Biochemist: How does a nanobody grip a surface that mixes greasy and charged side chains, when burying a charge means stripping away its water? The target is a polymerase beta nucleotidyltransferase domain-containing protein.

Target sequence: MAARKDKQLVYKKIKDYLQNLKRNNIAVWRLYLYGSYAKDTYNSESDIDLAVFLDRDDIDGFDEDVQLRKLRWNIDLRIEPHTFARSDFDETDPYIKEIIETGERIFDKSLSAE

Starting binder: EVQLVESGGGVVQPGGSLRLSCAASGFTISEYPMYWYRQAAGIERELIASIITSGTAYYADSVKGRFTISRDNSENTMYLQMNSLRAEDTGLYYCVKFTIDIDADDTEDSYGHWGQGTLVTVSS

Predicted starting complex, target first:
């Protein structure tokens, strides 16, 4: 019971975060919710782990992580974004494979209404 | 267009079994985690089971050991096998695929594609 209500609130927080990224000209290709929220092992203190695949390939990684962490401040400080290039979406990388196989693809640009 | 159609609900005695089906169209079911929720009259929807892309299943404590989620990727269909049914399992059962549309209005439906539901009644 409590888990359903909390997870719906988390989806709202992720949507607000994605809107904030869009307002700041950060184009997201796919976003995965992973970690405890994706595995249904979360509690009220759990981080909201997001794998953010940007819609471009030319990223430094560090600069983007700093930028994305700054944009959570007025949304939810539990958000833990991890930033990837579109070309990093590669199941041969064990870290990416784990995210894809156990995470929730909560946002996909190809499925959005345009 | 994403569509989800549940079927297989009905009236059963306590201790009985049912198998629910969720036929999906407009997307490949194996590429997304899929969920079963249920809703008893007058209460909020309850997450009861999920199957993630790898095929690993998760269950609410209230159904663990009695329900089994599975999928048939060739039929693009998810299943919920319900055994040892109890009166408290009575409710409307939904399958759902969650996704966020950042341009949609903020409603419960803006976070997922839900079927119409299939009714399970466990008479006591």

Structural biologist: Every structure and binding outcome here is computed, not measured. Numbering runs sequentially along each chain, without an antibody scheme. Each step is compared with the reference, the best design so far.

Biochemist: The starting binder has no reliable pose, so its contacts are unknown. After S54G in CDR2 and T99L in CDR3, does it attach better?

Structural biologist: Yes, it is predicted to attach far better, and becomes the reference. G54 makes a backbone-to-backbone hydrogen bond with target E101, and L99 rests against target I106, F107 and L111. Leucine probably suits that greasy patch better than polar threonine, though neither mutation is isolated.

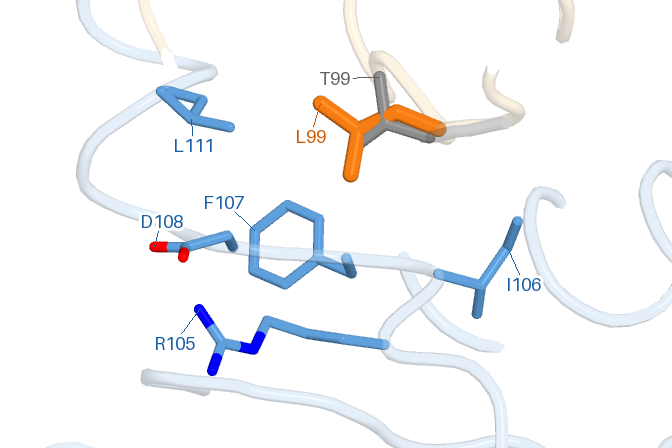
T99L by target I106, F107 and L111, with the old side chain gray, the new orange and the target's residues blue. The close-ups each come from a single predicted structure, whose polar contacts are dashed; the text counts only contacts that most of the models share.

Biochemist: Y32E in CDR1 and F98L in CDR3 remove two rings. Y32 touches target R105 and L111 and hydrogen-bonds to D108; F98 meets target Y11. What is the effect on affinity?

Structural biologist: Strongly negative, as predicted, so both are dropped. No dependable pose remains. Lost aromatic packing may be responsible, at either position or both.

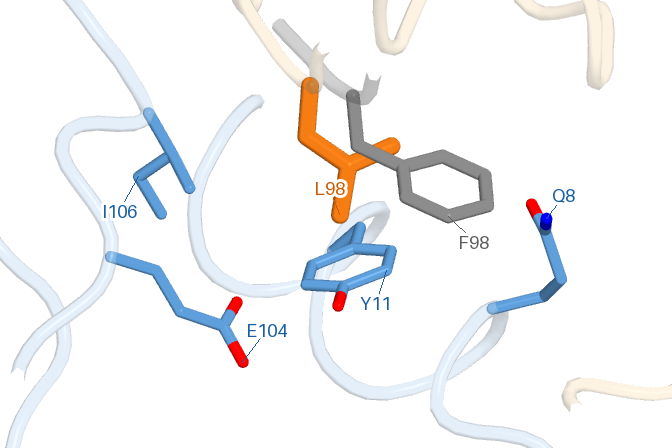
F98L near target Y11 and I106.

Biochemist: Is I29V with I102L a gain or a loss? I29 in CDR1 has no lasting contact; I102 in CDR3 touches target L18, K22 and F107, with a backbone hydrogen bond to Q19.

Structural biologist: A large predicted loss; neither stays. V29 remains uninvolved, and L102 keeps only target L18 and F107. Binder D101 gains a backbone hydrogen bond to target K15, while binder Y37 leaves target R4. Isoleucine's branching may fit position 102 better.

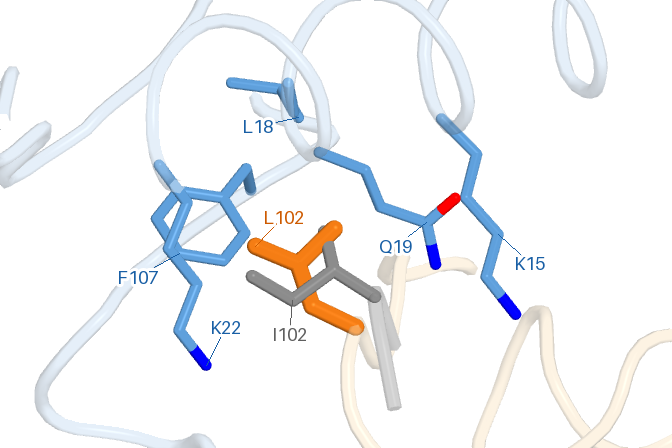
I102L among target L18, Q19, K22 and F107.

Biochemist: T53 in CDR2 leans on target E101. Does T53P make the binder attach better?

Structural biologist: No, modelled binding is about as before, so threonine stays. Proline touches the same glutamate, suggesting the hydroxyl is dispensable.

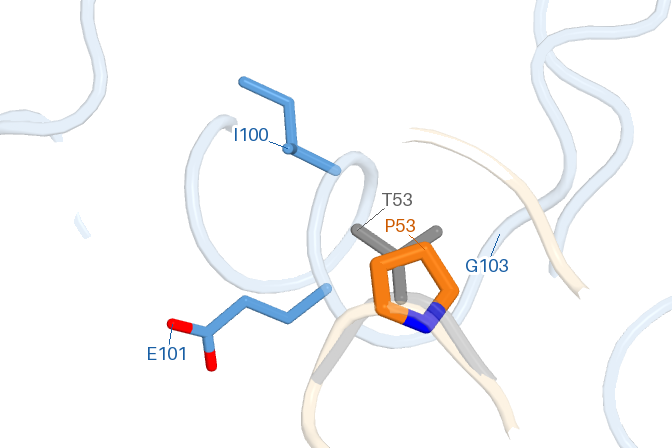
T53P beside target I100, E101 and G103.

Biochemist: F98Q replaces the ring against target Y11. Is its effect positive, negative or null?

Structural biologist: Strongly negative in the prediction, with no trustworthy pose, so F98 stays. This isolates the position: a polar amide probably cannot replace contact between aromatic rings.

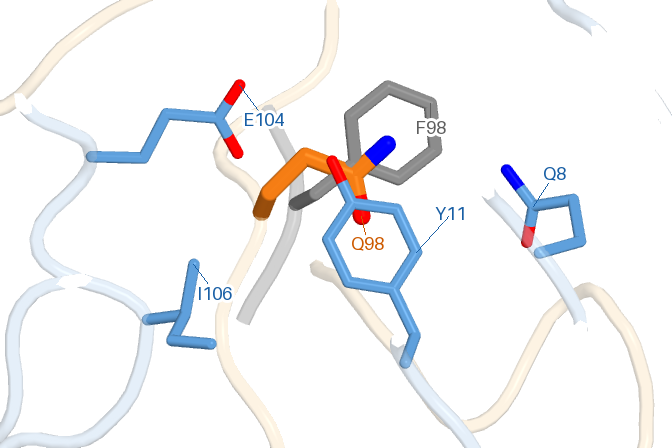
F98Q near target Q8, Y11 and I106.

Biochemist: Y59 in CDR2 has no persistent target contact. Is Y59I a gain or a loss?

Structural biologist: Seemingly a wash for predicted binding, and it is not kept. Isoleucine finds no partner either, presumably because it lies outside the interface.

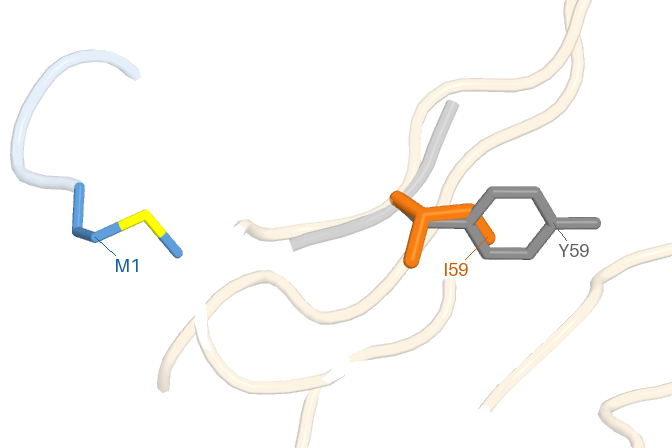
Y59I with target M1.

Biochemist: P33 in CDR1 sits against target E104. Does the binder attach better after P33K?

Structural biologist: Yes, it is predicted to, and this becomes the reference. K33 still touches target E104, adding a salt bridge to D40 and a hydrogen bond to the A38 backbone. These probably outweigh repulsion from nearby target K7. Binder Y32 also gains a hydrogen bond to target R105, and binder Y35 gains one, plus packing, with target E104.

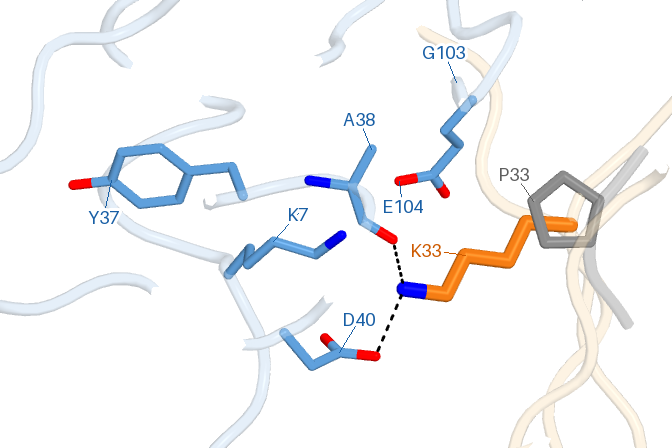
P33K among target K7, A38, D40 and E104.

Biochemist: K33R changes that lysine, and A104P changes a CDR3 residue with a backbone hydrogen bond to target K15. What happens to affinity?

Structural biologist: The computed effect is strongly negative; both are discarded. R33 keeps lysine's contacts and adds a salt bridge to target E104. P104 trades the K15 bond for one to target Q19, touching L18, Q19 and F107. The pose shifts, and binder I102, D103 and D106 lose contacts. Proline, rigid and lacking an amide hydrogen, may distort the loop.

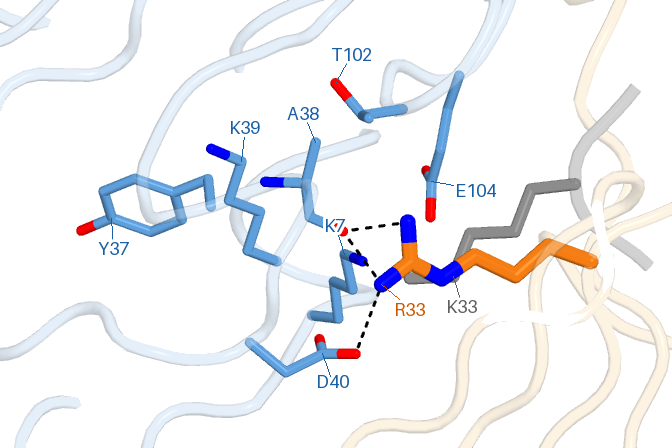
K33R near target A38, D40 and E104.

Biochemist: G26 in CDR1 grazes target L111, and L99 covers target I106, F107 and L111. Is G26Y with L99W a gain or a loss?

Structural biologist: A predicted loss, so the reference stands. Y26 still only grazes, and W99 loses target F107. Binder Y32 loses both hydrogen bonds, and binder D106 its packing against target K12. Tryptophan may be too bulky here.

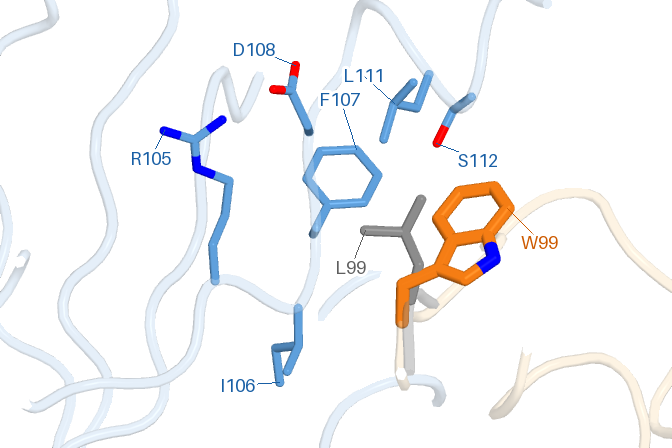
L99W by target I106, F107 and L111.

Biochemist: Y35 in CDR1 hydrogen-bonds to target K7 and E104, lying against the latter. Does Y35R improve attachment?

Structural biologist: No, it is expected to attach far less well, so tyrosine stays. Arginine forms a salt bridge with target E104 and a hydrogen bond to Y11, but approaches positive K7. Repulsion and lost ring packing plausibly outweigh the new bonds.

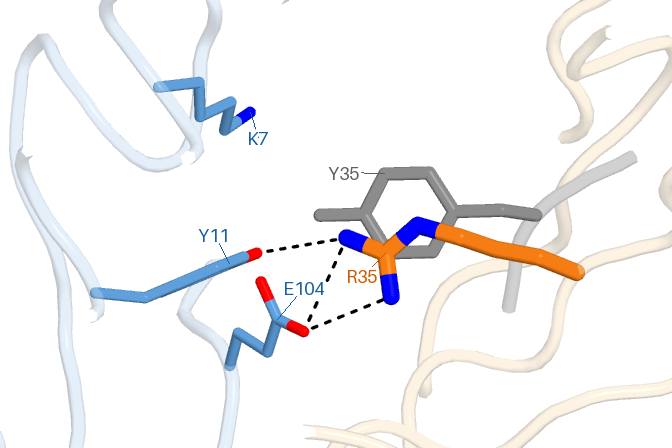
Y35R among target K7, Y11 and E104.

Biochemist: K33 reaches target A38, D40 and E104, and T53 touches target E101. What is the effect of K33A with T53P?

Structural biologist: Negative for predicted affinity; neither is kept. Both new residues merely brush the target, and binder Y35 loses its packing against target E104. T53P alone is neutral earlier, so the missing lysine is the likelier cause.

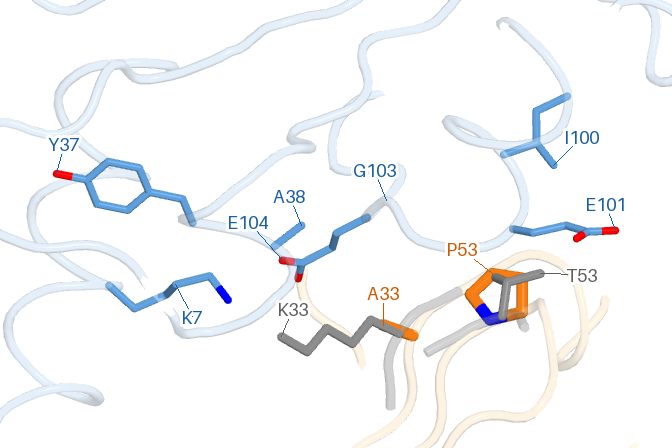
K33A and T53P near target A38, E101 and E104.

Biochemist: T53I changes that same threonine, and D106E lengthens a CDR3 aspartate salt-bridged to target K12 and K15. Gain or loss?

Structural biologist: A modelled loss, leaving the reference unchanged. I53 touches target I100 and E101, but E106 loses both bridges and scarcely reaches target K15. The extra methylene may misplace the charge, though this step cannot separate the mutations.

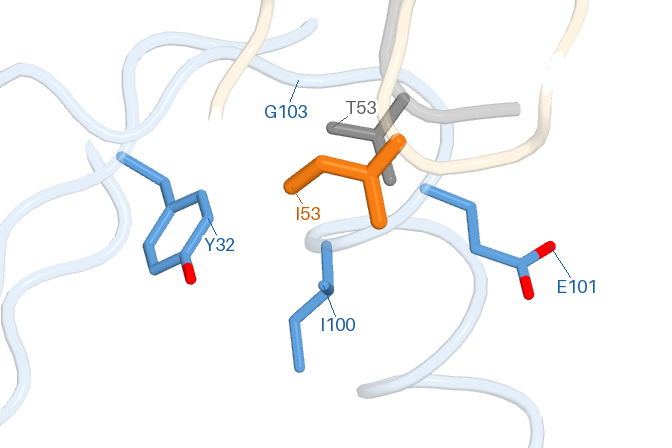
T53I beside target I100 and E101.

Biochemist: Y32 hydrogen-bonds to target R105 and D108, and shares target L111 with L99 on the greasy patch. Does the binder attach better after Y32L and L99F?

Structural biologist: No, predicted attachment is weaker, and both are dropped. L32 only touches target R105, while F99 keeps the patch and adds target D108. Losing tyrosine's hydrogen bonds is a plausible cost.

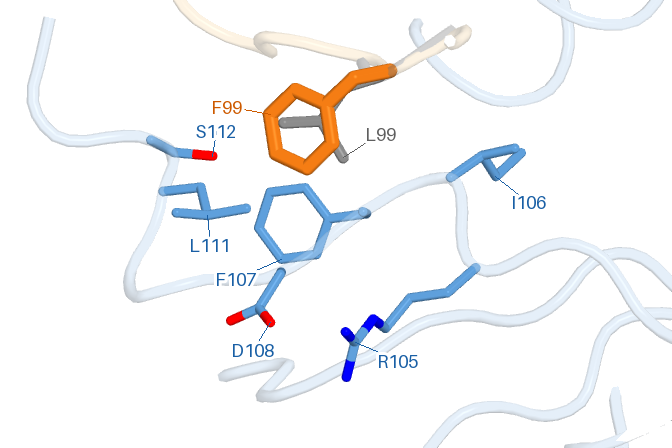
L99F by target I106, F107, D108 and L111.

Biochemist: K33 bridges to target D40, and G54 bonds to the backbone of target E101. Is K33R with G54S positive, negative or null?

Structural biologist: Essentially null, as computed, so the reference holds. Arginine reproduces lysine's contacts; serine keeps the backbone bond and adds packing there. This points toward A104P in the earlier arginine step, and T99L in the first.

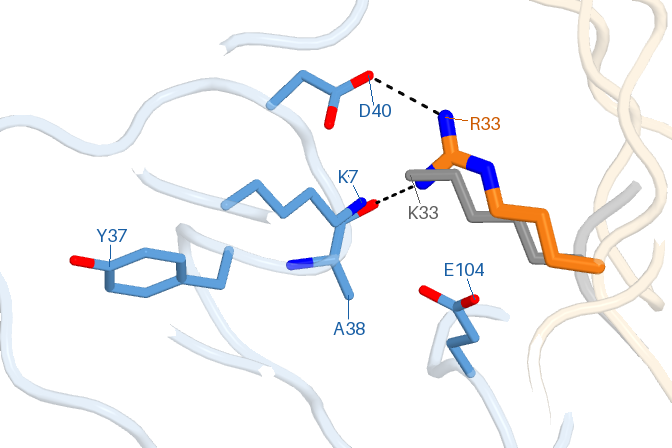
K33R among target K7, A38, D40 and E104.

Biochemist: Is G54N, at that same backbone contact, a gain or a loss?

Structural biologist: Seemingly neither, by prediction, and glycine stays. Asparagine keeps the bond and rests against target E101. A main-chain interaction probably tolerates several side chains.

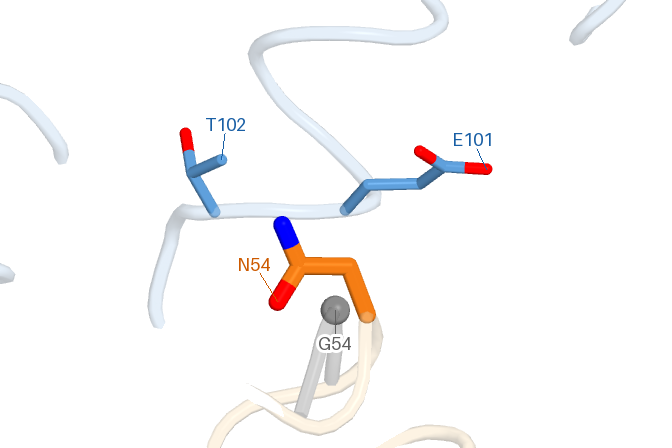
G54N beside target E101 and T102.

Biochemist: K33T replaces the partner of target D40, and Y111R replaces a CDR3 ring lying against target Y11, K12 and K15. Does the binder attach better?

Structural biologist: No, it is predicted to attach less well; neither carries forward. T33 retains only target E104, and R111 only target Y11. Binder D101 and E108 gain contacts with target K15 and Q8, respectively. The lost bridge and a new positive charge near lysines could both hurt.

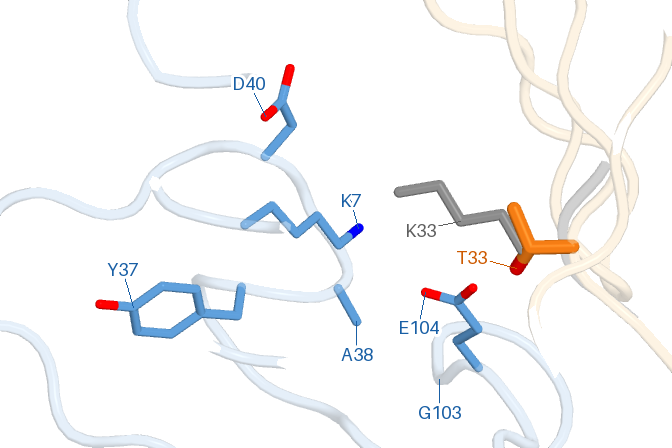
K33T near target A38, D40 and E104.

Biochemist: I100 in CDR3 nestles among target Y11, I14, K15, L18 and I106, pairing backbones with I106. I102 lies against target L18, K22 and F107. What effect do I100W and I102Q have?

Structural biologist: A strongly negative one on predicted affinity, so both isoleucines stay. No credible pose remains to inspect, but tryptophan may overfill its space, and glutamine may be too polar.

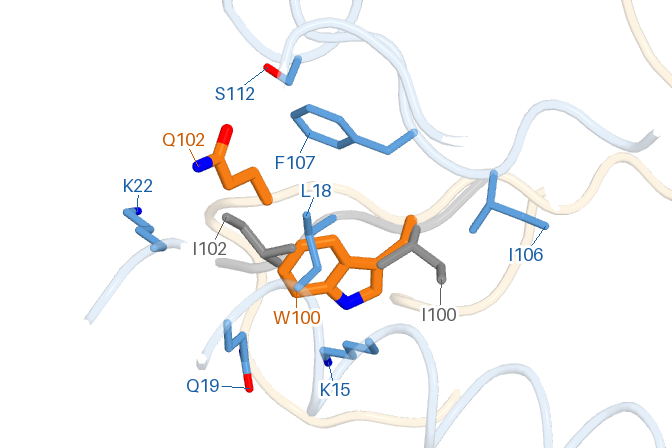
I100W and I102Q near target K15, L18, I106 and F107.

Biochemist: T56 in CDR2 has no regular target partner. Is T56R a gain or a loss?

Structural biologist: A wash in the predictions, and it is not adopted. Arginine just skims target K39, probably too lightly to matter.

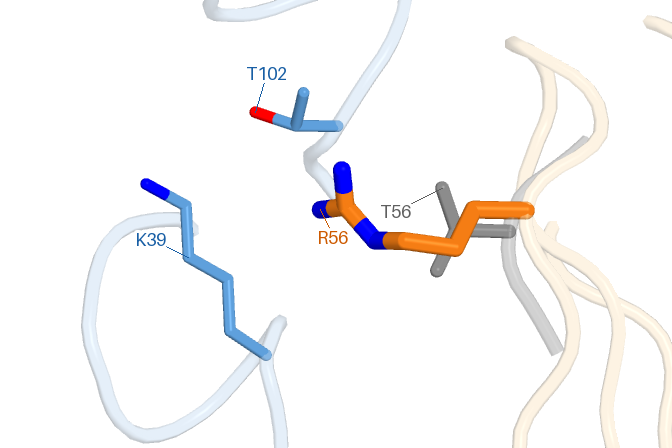
T56R near target K39 and T102.

Biochemist: Which design is best overall?

Structural biologist: The one carrying P33K, S54G and T99L, predicted to bind far better than the start, with a confidently modelled interface.

Its sequence: EVQLVESGGGVVQPGGSLRLSCAASGFTISEYKMYWYRQAAGIERELIASIITGGTAYYADSVKGRFTISRDNSENTMYLQMNSLRAEDTGLYYCVKFLIDIDADDTEDSYGHWGQGTLVTVSS

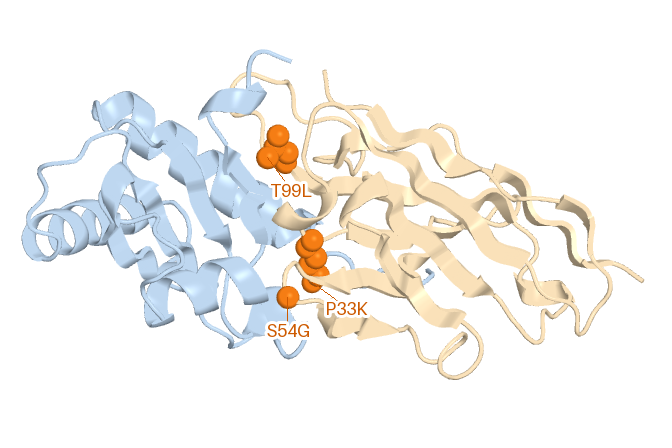
The final complex, target pale blue and binder pale orange, with side chains that differ from the start as orange spheres.

Biochemist: What does this target want from a binder?

Structural biologist: The predictions favor a closely fitted hydrophobic CDR3: aromatic F98 against target Y11, medium-sized L99 on the strand bearing target I106 and F107, and isoleucines at 100 and 102 spanning that strand and the neighboring helix.

Around this core they favor well-placed polar groups: tyrosines at binder 32 and 35, lysine or arginine at 33 reaching target D40, and probably D106 and Y111 facing the helix's lysines. Binder E31, D103 and D109 form salt bridges with target R105, K22 and R4, respectively, though no step tests them. Binder positions 54, 56 and 59 tolerate the substitutions tried.

The predictions argue against polar or oversized residues in the core, arginine at binder 35 and probably proline at binder 104. Even conservative swaps such as I102L and D106E warrant caution, although each is seen only alongside another mutation.